Student: The target is a bacterial DUF86 domain-containing protein, with this sequence: MRIPDRIRVEHIDEAISEIESYIAGVTEEEFRESSLIRSATIRQFEIIGEAANAVSEEFENQHPEIPWRLWANFRNVLIHQYFGVDYAEVYKTVQNDMPELKSHIRNILSHSQAES

The starting design is an antibody Fv: VH: EVQLVESGPALVKPTQTLTLTCSFSGFSLSTGGVYVSWIRQPPGKALEWLALIQISEDEDYITYSSSLKTRLTISKDTSKSQVVLTMTNMDPVDTATYYCARLGGGSEFLKGGLGLWGRGTLVTVSS VL: QPVLTQPPSASGTPGQRVTISCSGSSSIILKYLLSWYQQVPGTAPKLLIYGATNRASGVPDRFSGSKSATSASLAISGLQSEDEADYYCAAAKFTKNRSMVFGGGTKLTVL

Backbone model:
């Protein structure tokens, strides 16, 4: 049974909200020093990637402003083969890249609420 | 240090098939999340995108420029850390410097920036 | 096929601000990932700007990028002789129908 594309988009929105709650008021140094916040944030990026990977080709074509294929593989980019996860880059992604994704996701959800 | 190096013949005769290799050092193709493009540049002319391979743990996805897709094949060899481009039926107009390039890391990745480039290899197509 | 249009040349004197434009349809400029590359003659291209506005690592802050509905712009303030190069804009889409296109390039001359 295929999960609807809108549900996948809702999963991304929820994951973004989780990350925002984890990072609220947290400095980069505090982020690097908290294994709990780091692990929770990484898990949410994995959820974003899984949802982005699962969205249909038709839906991606309707929303090319989201780089679905890049988000789907972002977890793999964060894992350095010799040094583990680059937590500075994770924090930077939350600050610099996630707000744009959030904007696009919320725009989709606001315009597509009537389908069922 | 992460590096890309193109290799292949400097001279190809018309109608022959060109095979170019992009060799990677400093990272593995097997973990996924690697996006490699081939770009060419005829002497004194603009950059032209040729192809992209998205290397994943499960499946690779390949896209070719629409004007050249019937002549191009891209593949990988993870054991050698290589991406290979094949271009059939070469013509003098295909004379160009050929580059391989990879998406960068972090935010460069998420914004589609080609942060890593090889030095390029000049291919001349002449009788 | 998407088309990105750049002026073929631009010039300035040291210390000036120069702007290089990159025009395209609103469907490309607003929805694709935009980037700028510098190519010093005889060398490989180098990423300058990604995501229309973000400087790549090691790029001086006198380089900046912006966009509007149908245009992206690269601005170079405090122009220096080493800025003499070719500049390319690019647009890319990363859906299952991936594509990338480069503009025609702008040769910047520092007088």
């Amino acid at each position: 049974m295929r999960i609807p594309d809108r549900i996948r988009v809702e999963h991304i929105d929820e994951a973004i909200s989780e990350i925002e709650s984890y990072i609220a008021g947290v400095t980069e140094e505090e982020f690097r020093e908290s294994s709990l916040i780091r692990s929770a944030t990484i898990r949410q990026f994995e959820i974003i990637g899984e949802a982005a990977n699962a969205v249909s080709e038709e839906f991606e074509n309707q929303h090319p402003e989201i780089p679905w294929r890049l988000w789907a593989n972002f977890r793999n980019v964060l894992i350095h083969q010799y040094f583990g996860v680059d937590y500075a880059e994770v924090y930077k992604t939350v600050q610099n890249d996630m707000p744009e994704l959030k904007s696009h996701i919320r725009n989709i959800l606001s315009h597509s609420q009537a389908e069922s | 240090e992460v590096q890309l190096v193109e290799s292949g013949p400097a001279l190809v005769k018309p109608t022959q098939t060109l095979t170019l290799t992009c060799s990677f050092s400093g990272f593995s193709l097997s973990t996924g999340g690697v996006y490699v493009s081939w770009i060419r540049q005829p002497p004194g002319k603009a950059l032209e995108w040729l192809a992209l391979i998205q290397i994943s743990e499960d499946e690779d996805y390949i896209t070719y420029s629409s004007s050249l897709k019937t002549r191009l094949t891209i593949s990988k060899d993870t054991s050698k850390s290589q991406v290979v481009l094949t271009m059939t039926n070469m013509d003098p107009v295909d004379t160009a410097t050929y580059y391989c390039a990879r998406l960068g890391g972090g935010s460069e990745f998420l914004k589609g920036g080609l942060g890593l480039w090889g030095r390029g290899t000049l291919v001349t197509v002449s009788s | 096929q998407p088309v990105l249009t750049q002026p073929p040349s631009a010039s300035g004197t040291p210390g000036q601000r120069v702007t290089i434009s990159c025009s395209g349809s609103s469907s490309i400029i607003l929805k694709y990932l935009l980037s700028w590359y510098q190519q010093v003659p005889g060398t490989a291209p180098k990423l300058l700007i990604y995501g229309a506005t973000n400087r790549a690592s090691g790029v001086p802050d006198r380089f900046s990028g912006s966009k509007s509905a149908t245009s992206a712009s690269l601005a170079i303030s405090g122009l220096q002789s080493e800025d003499e190069a070719d500049y390319y804009c690019a647009a890319a889409k990363f859906t299952k129908n991936r594509s990338m296109v480069f503009g025609g390039g702008t040769k910047l001359t520092v007088l």

How does it sit on the target?

Tutor: It covers a mostly helical surface. All the structures and outcomes here are computed, not measured, and numbering runs sequentially along each chain.

In CDR-H3, heavy-chain Phe109 and Leu110 lie on a largely hydrophobic patch that includes the target's Leu70, Trp71, Phe74 and Val77, while heavy-chain Lys111 forms salt bridges with target Asp97 and Glu100. Heavy-chain Tyr35 hydrogen-bonds to target Asn73 and the Arg69 backbone. Light-chain Phe94 rests against target Pro67 and Leu70, and the CDR-L3 residues that follow it reach target Glu57, Glu60 and Asn61.

Student: Taking that as the reference, what does light-chain p.Lys96Arg in CDR-L3 do?

Tutor: It comes out ahead in the prediction. The lysine lies against target Glu57, Glu60 and the like-charged Arg69, with a backbone hydrogen bond to Glu60. Arginine keeps all that, adds a salt bridge with Glu60, and hydrogen-bonds to the backbone of target Asn53 and Val55. Its broad guanidinium group can serve several acceptors at once, which probably explains the gain. This design becomes the reference.

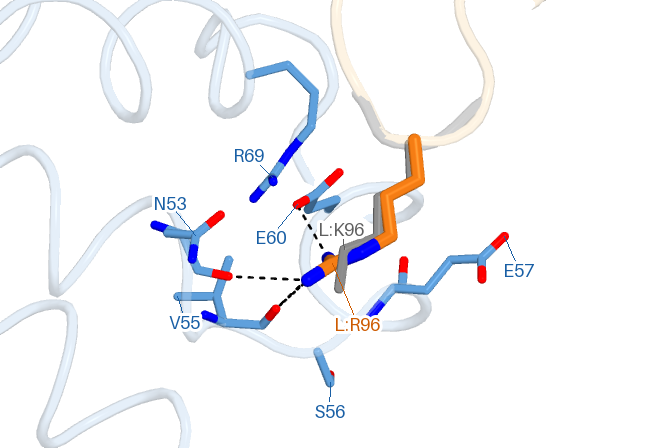
Light-chain p.Lys96Arg near target Asn53, Val55, Glu57, Glu60 and Arg69, with the old side chain gray, the new one orange and the target's residues blue. Throughout, dashed lines are the polar contacts of just the one model drawn; a bond that most other predictions lack is treated as absent in the text.

Student: What about heavy-chain p.Gln54Glu, in CDR-H2?

Tutor: Computed binding goes up. Glutamine only grazes target Arg69 and Asn73, whereas glutamate settles against Arg69, forms a salt bridge with it and hydrogen-bonds to Asn73. The side chains are similar in size, so the negative charge is the likely cause. Elsewhere, heavy-chain Leu110 gains contact with target Leu70, while light-chain Arg96 no longer leans on Arg69 and light-chain Arg98 now lies near it. The reference now carries both replacements.

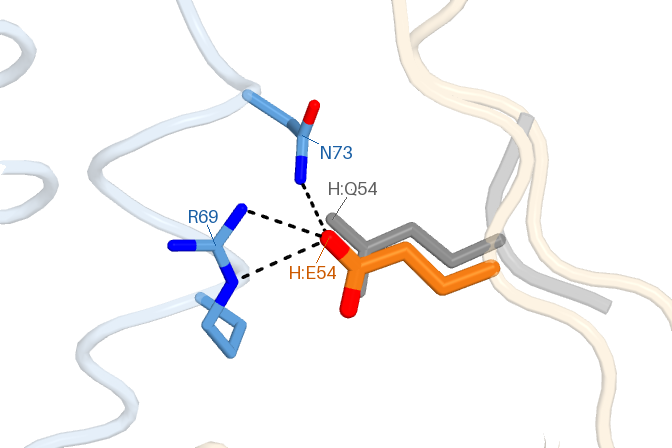
Heavy-chain p.Gln54Glu with target Arg69 and Asn73.

Student: How does light-chain p.Lys31Arg fare in CDR-L1?

Tutor: The prediction is about level with the reference. Lysine already touches target Pro64 and forms a salt bridge with Glu65. Arginine does the same and adds hydrogen bonds to the backbone of Gln62 and Glu65, yet these bring no clear advantage. Lysine stays.

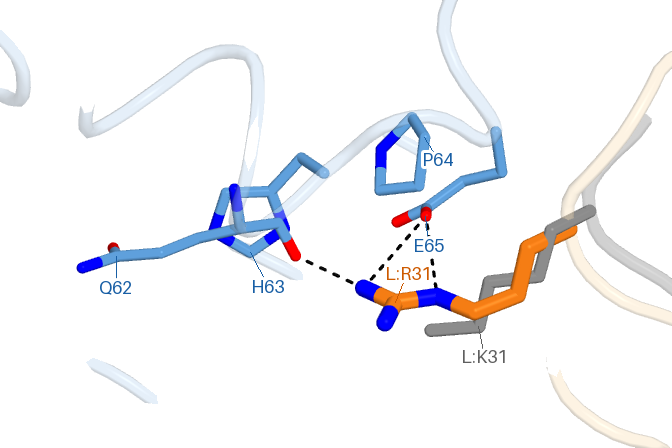
Light-chain p.Lys31Arg beside target Gln62, His63, Pro64 and Glu65.

Student: And heavy-chain p.Gly105Leu, in CDR-H3?

Tutor: Computed binding is essentially unchanged. Glycine brushes target Gln81, and leucine brushes Val77 instead. A hydrophobic side chain helps mainly when it is buried, and this one seems to remain at the margin. It is not carried forward.

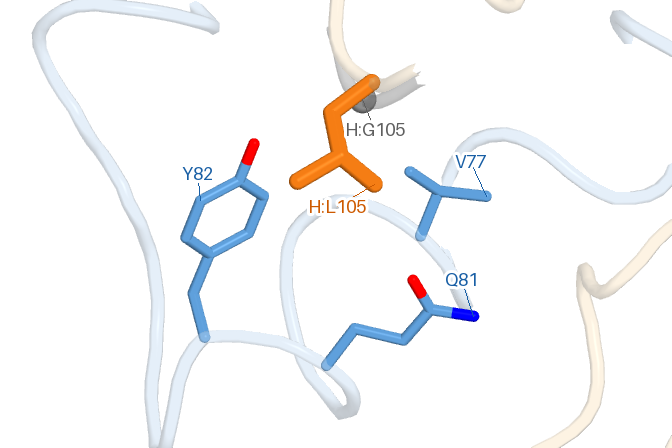
Heavy-chain p.Gly105Leu with target Val77, Gln81 and Tyr82.

Student: What happens with light-chain p.Arg96Thr?

Tutor: That replacement is predicted to diminish binding. Threonine keeps the contact with target Glu57 and the backbone hydrogen bond to Glu60, but loses the Glu60 salt bridge and the bonds to Asn53 and Val55. It is probably too short to reach them. Heavy-chain Glu54 also loses its salt bridge with target Arg69, so the cost may extend beyond one position. Arginine remains.

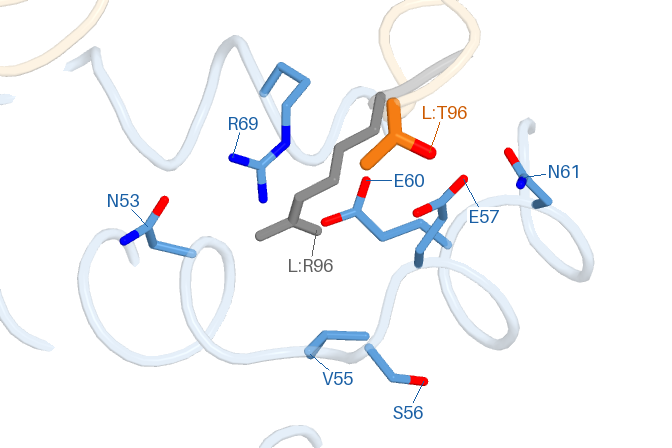
Light-chain p.Arg96Thr among target Asn53, Val55, Glu57, Glu60, Asn61 and Arg69.

Student: What does heavy-chain p.Gly105Val give?

Tutor: It is computed to be roughly neutral. Glycine's faint contact with target Gln81 disappears, and valine finds no lasting partner. The loop appears to tolerate a branched side chain here without using it, so the reference stands.

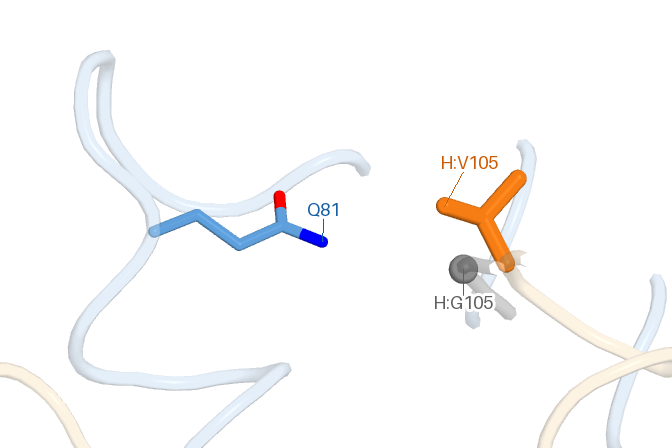
Heavy-chain p.Gly105Val near target Gln81.

Student: What is the outcome for heavy-chain p.Thr31Asn, in CDR-H1?

Tutor: Expected affinity stays about the same. In the reference, threonine touches target His80 and hydrogen-bonds through its backbone to Asn76. Asparagine gives up the His80 contact but keeps the backbone bond, which needs no particular side chain. Threonine is retained.

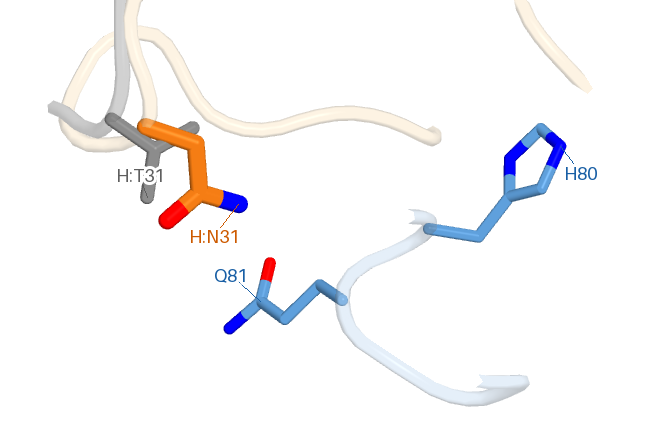
Heavy-chain p.Thr31Asn with target His80 and Gln81.

Student: How about heavy-chain p.Gly112Leu, in CDR-H3?

Tutor: It comes out far behind in the prediction. Glycine only skims target Leu70. Leucine presses against Pro67 and Leu70, but the antibody's pose shifts. Heavy-chain Phe109 loses contact with target Leu70 and Asn73, and heavy-chain Thr31 loses its bond to Asn76. New contacts, from heavy-chain Tyr61 to target Arg69 and light-chain Lys31 to the Glu65 backbone, do not compensate. There may be too little room for leucine, or the loop may need glycine's backbone freedom. Glycine stays.

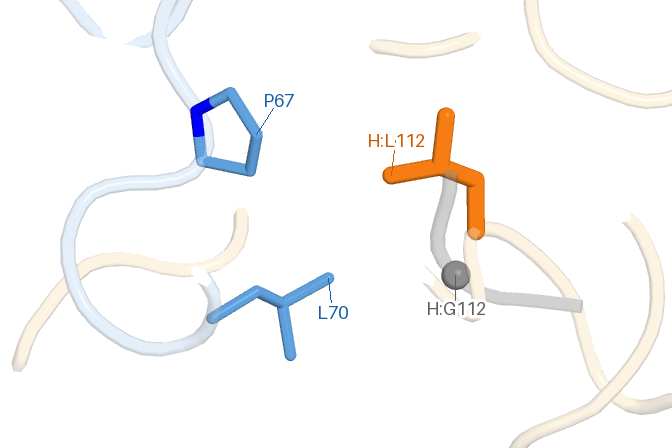
Heavy-chain p.Gly112Leu beside target Pro67 and Leu70.

Student: Does heavy-chain p.Ser28Asp, in CDR-H1, change anything?

Tutor: The two designs come out about even in the prediction. Neither serine nor aspartate makes a persistent contact with the target, so the added charge apparently has nothing to pair with. The reference is unchanged.

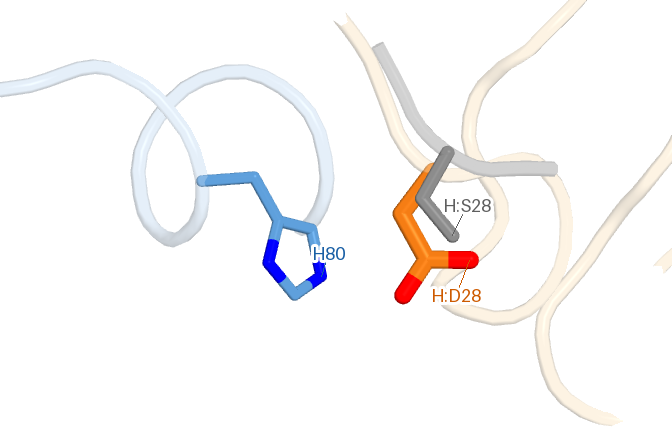
Heavy-chain p.Ser28Asp with target His80.

Student: What follows from heavy-chain p.Gly105Arg?

Tutor: Computed binding hardly moves. In place of glycine's glancing contact with target Gln81, arginine just reaches Glu89, without forming a salt bridge. With leucine, valine and arginine all making little difference, this position looks peripheral. Glycine is kept.

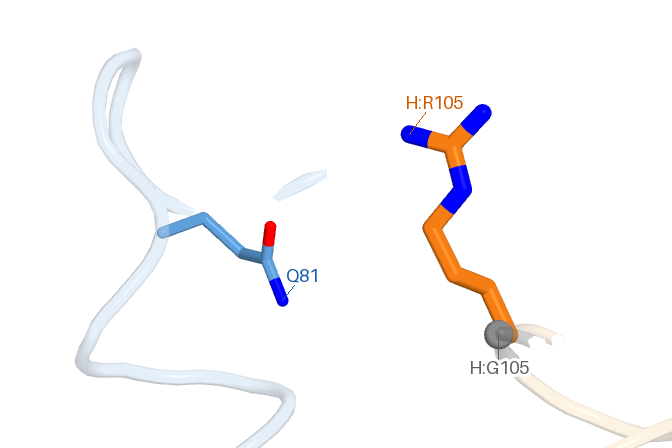
Heavy-chain p.Gly105Arg near target Gln81.

Student: And heavy-chain p.Ser107Thr, also in CDR-H3?

Tutor: No clear change in affinity is expected. Threonine preserves serine's backbone hydrogen bond to target Glu89 but loses its hydrogen bond to Asp97. Light-chain Lys31 also loses its salt bridge with target Glu65. Neither lost interaction seems decisive, but with no gain, serine remains.

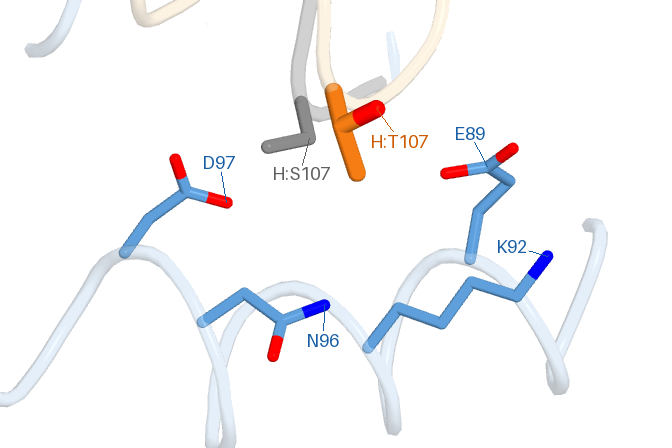
Heavy-chain p.Ser107Thr with target Glu89, Lys92, Asn96 and Asp97.

Student: Where does heavy-chain p.Thr31His land?

Tutor: It is on a par with the reference in the prediction. Like threonine, histidine touches target His80 and makes the backbone bond to Asn76. Every residue tried here keeps that bond, which may be why they perform alike. Histidine is not adopted.

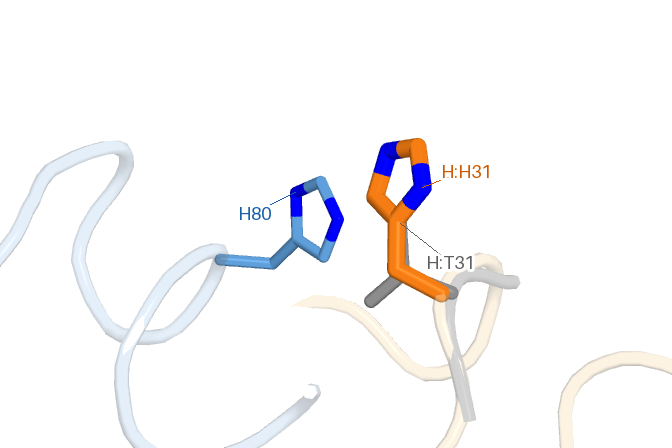
Heavy-chain p.Thr31His next to target His80.

Student: What does light-chain p.Arg96Asn do?

Tutor: It is computed to be unfavorable. Asparagine still touches target Glu57, keeps the backbone bond to Glu60 and gains a hydrogen bond to Asn61. However, the Glu60 salt bridge and the bonds to Asn53 and Val55 are gone. Heavy-chain Glu54 also sits less snugly against target Arg69, and heavy-chain Leu110 leaves Leu70. Bonding to Asn61 appears to be a poor substitute, and the reference holds.

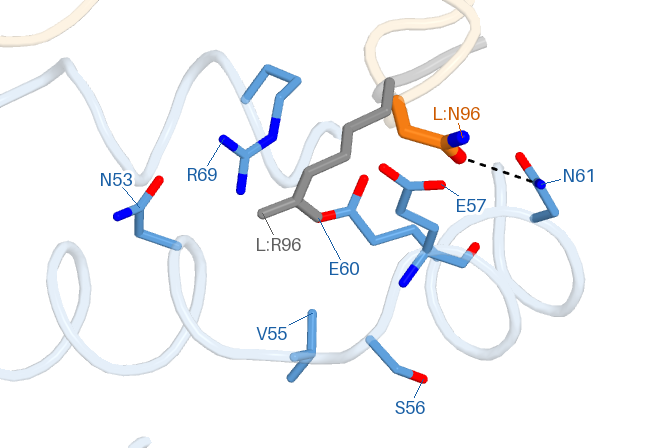
Light-chain p.Arg96Asn among target Asn53, Val55, Glu57, Glu60, Asn61 and Arg69.

Student: And light-chain p.Arg96His?

Tutor: Predicted binding is about the same as with arginine. Histidine lies against target Glu57, Glu60 and Arg69, keeps the backbone bond, and replaces the Glu60 salt bridge with a hydrogen bond. It lacks the bonds to Asn53 and Val55, so those seem dispensable. Arginine and histidine both bond to Glu60 through their side chains, while lysine, threonine and asparagine do not, which suggests this is the feature that matters. Arginine stays in the reference.

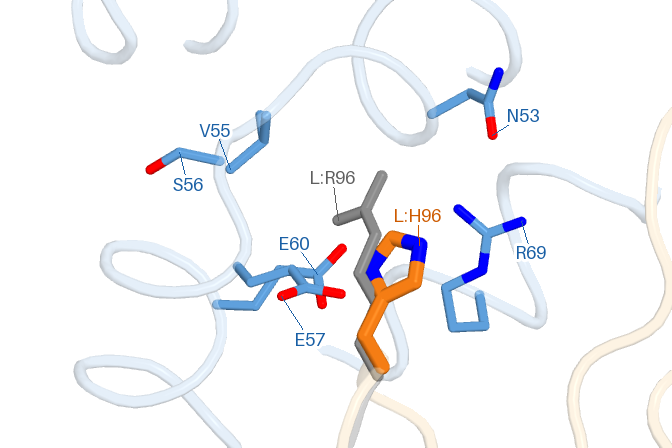
Light-chain p.Arg96His among target Asn53, Val55, Glu57, Glu60 and Arg69.

Student: What about heavy-chain p.Tyr61Asp, in CDR-H2?

Tutor: Its computed effect is negligible. Tyrosine only grazes target Arg69, and aspartate makes no stable contact, although light-chain Arg96 comes back against Arg69. An acid in this neighborhood apparently needs the right placement to pair with the target's arginine. Tyrosine is retained.

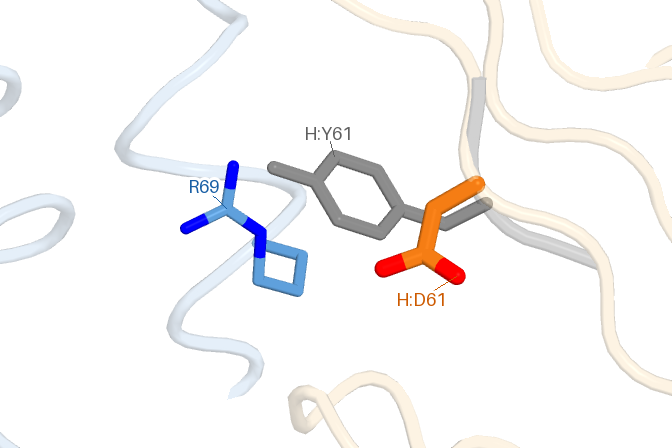
Heavy-chain p.Tyr61Asp near target Arg69.

Student: Which design is best overall?

Tutor: The one with light-chain p.Lys96Arg + heavy-chain p.Gln54Glu. It comes out far ahead of the starting design in the prediction, and its interface is modelled with confidence. Its sequence is: VH: EVQLVESGPALVKPTQTLTLTCSFSGFSLSTGGVYVSWIRQPPGKALEWLALIEISEDEDYITYSSSLKTRLTISKDTSKSQVVLTMTNMDPVDTATYYCARLGGGSEFLKGGLGLWGRGTLVTVSS VL: QPVLTQPPSASGTPGQRVTISCSGSSSIILKYLLSWYQQVPGTAPKLLIYGATNRASGVPDRFSGSKSATSASLAISGLQSEDEADYYCAAAKFTRNRSMVFGGGTKLTVL

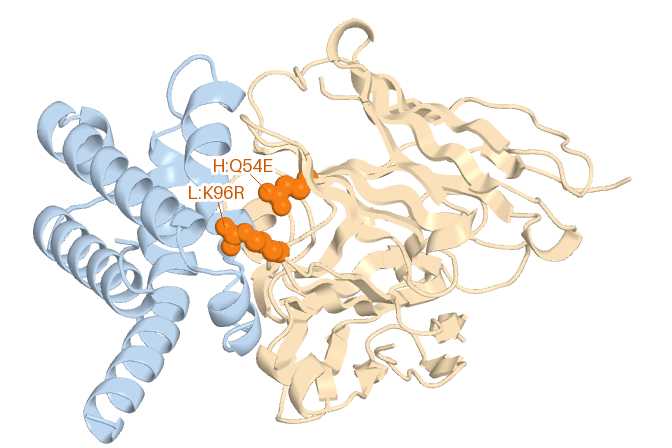
The whole final complex, with the target pale blue, the binder pale orange and the side chains that differ from the start as orange spheres.

Student: So what does this target want from a binder?

Tutor: The predictions favor well-placed polar partners around a hydrophobic center. Light-chain position 96 does best with a side chain that bonds to target Glu60, either arginine or, about equally, histidine. At heavy-chain position 54, they favor glutamate, which pairs with target Arg69 and hydrogen-bonds to Asn73.

The modelled center uses aromatic and aliphatic side chains, heavy-chain Phe109 and Leu110 and light-chain Phe94, against the target surface from Pro67 to Val77. Heavy-chain Tyr35 bonds to target Asn73, and heavy-chain Lys111 supplies positive charge for Asp97 and Glu100. None of these binder residues is varied, so their importance is inferred from contacts alone.

The replacements at heavy-chain positions 28, 31, 61, 105 and 107 and light-chain position 31 make little computed difference. What the predictions argue against is a short polar side chain at light-chain position 96 and, most strongly, a bulky one like leucine in place of heavy-chain Gly112, where new contacts come at the expense of the existing fit.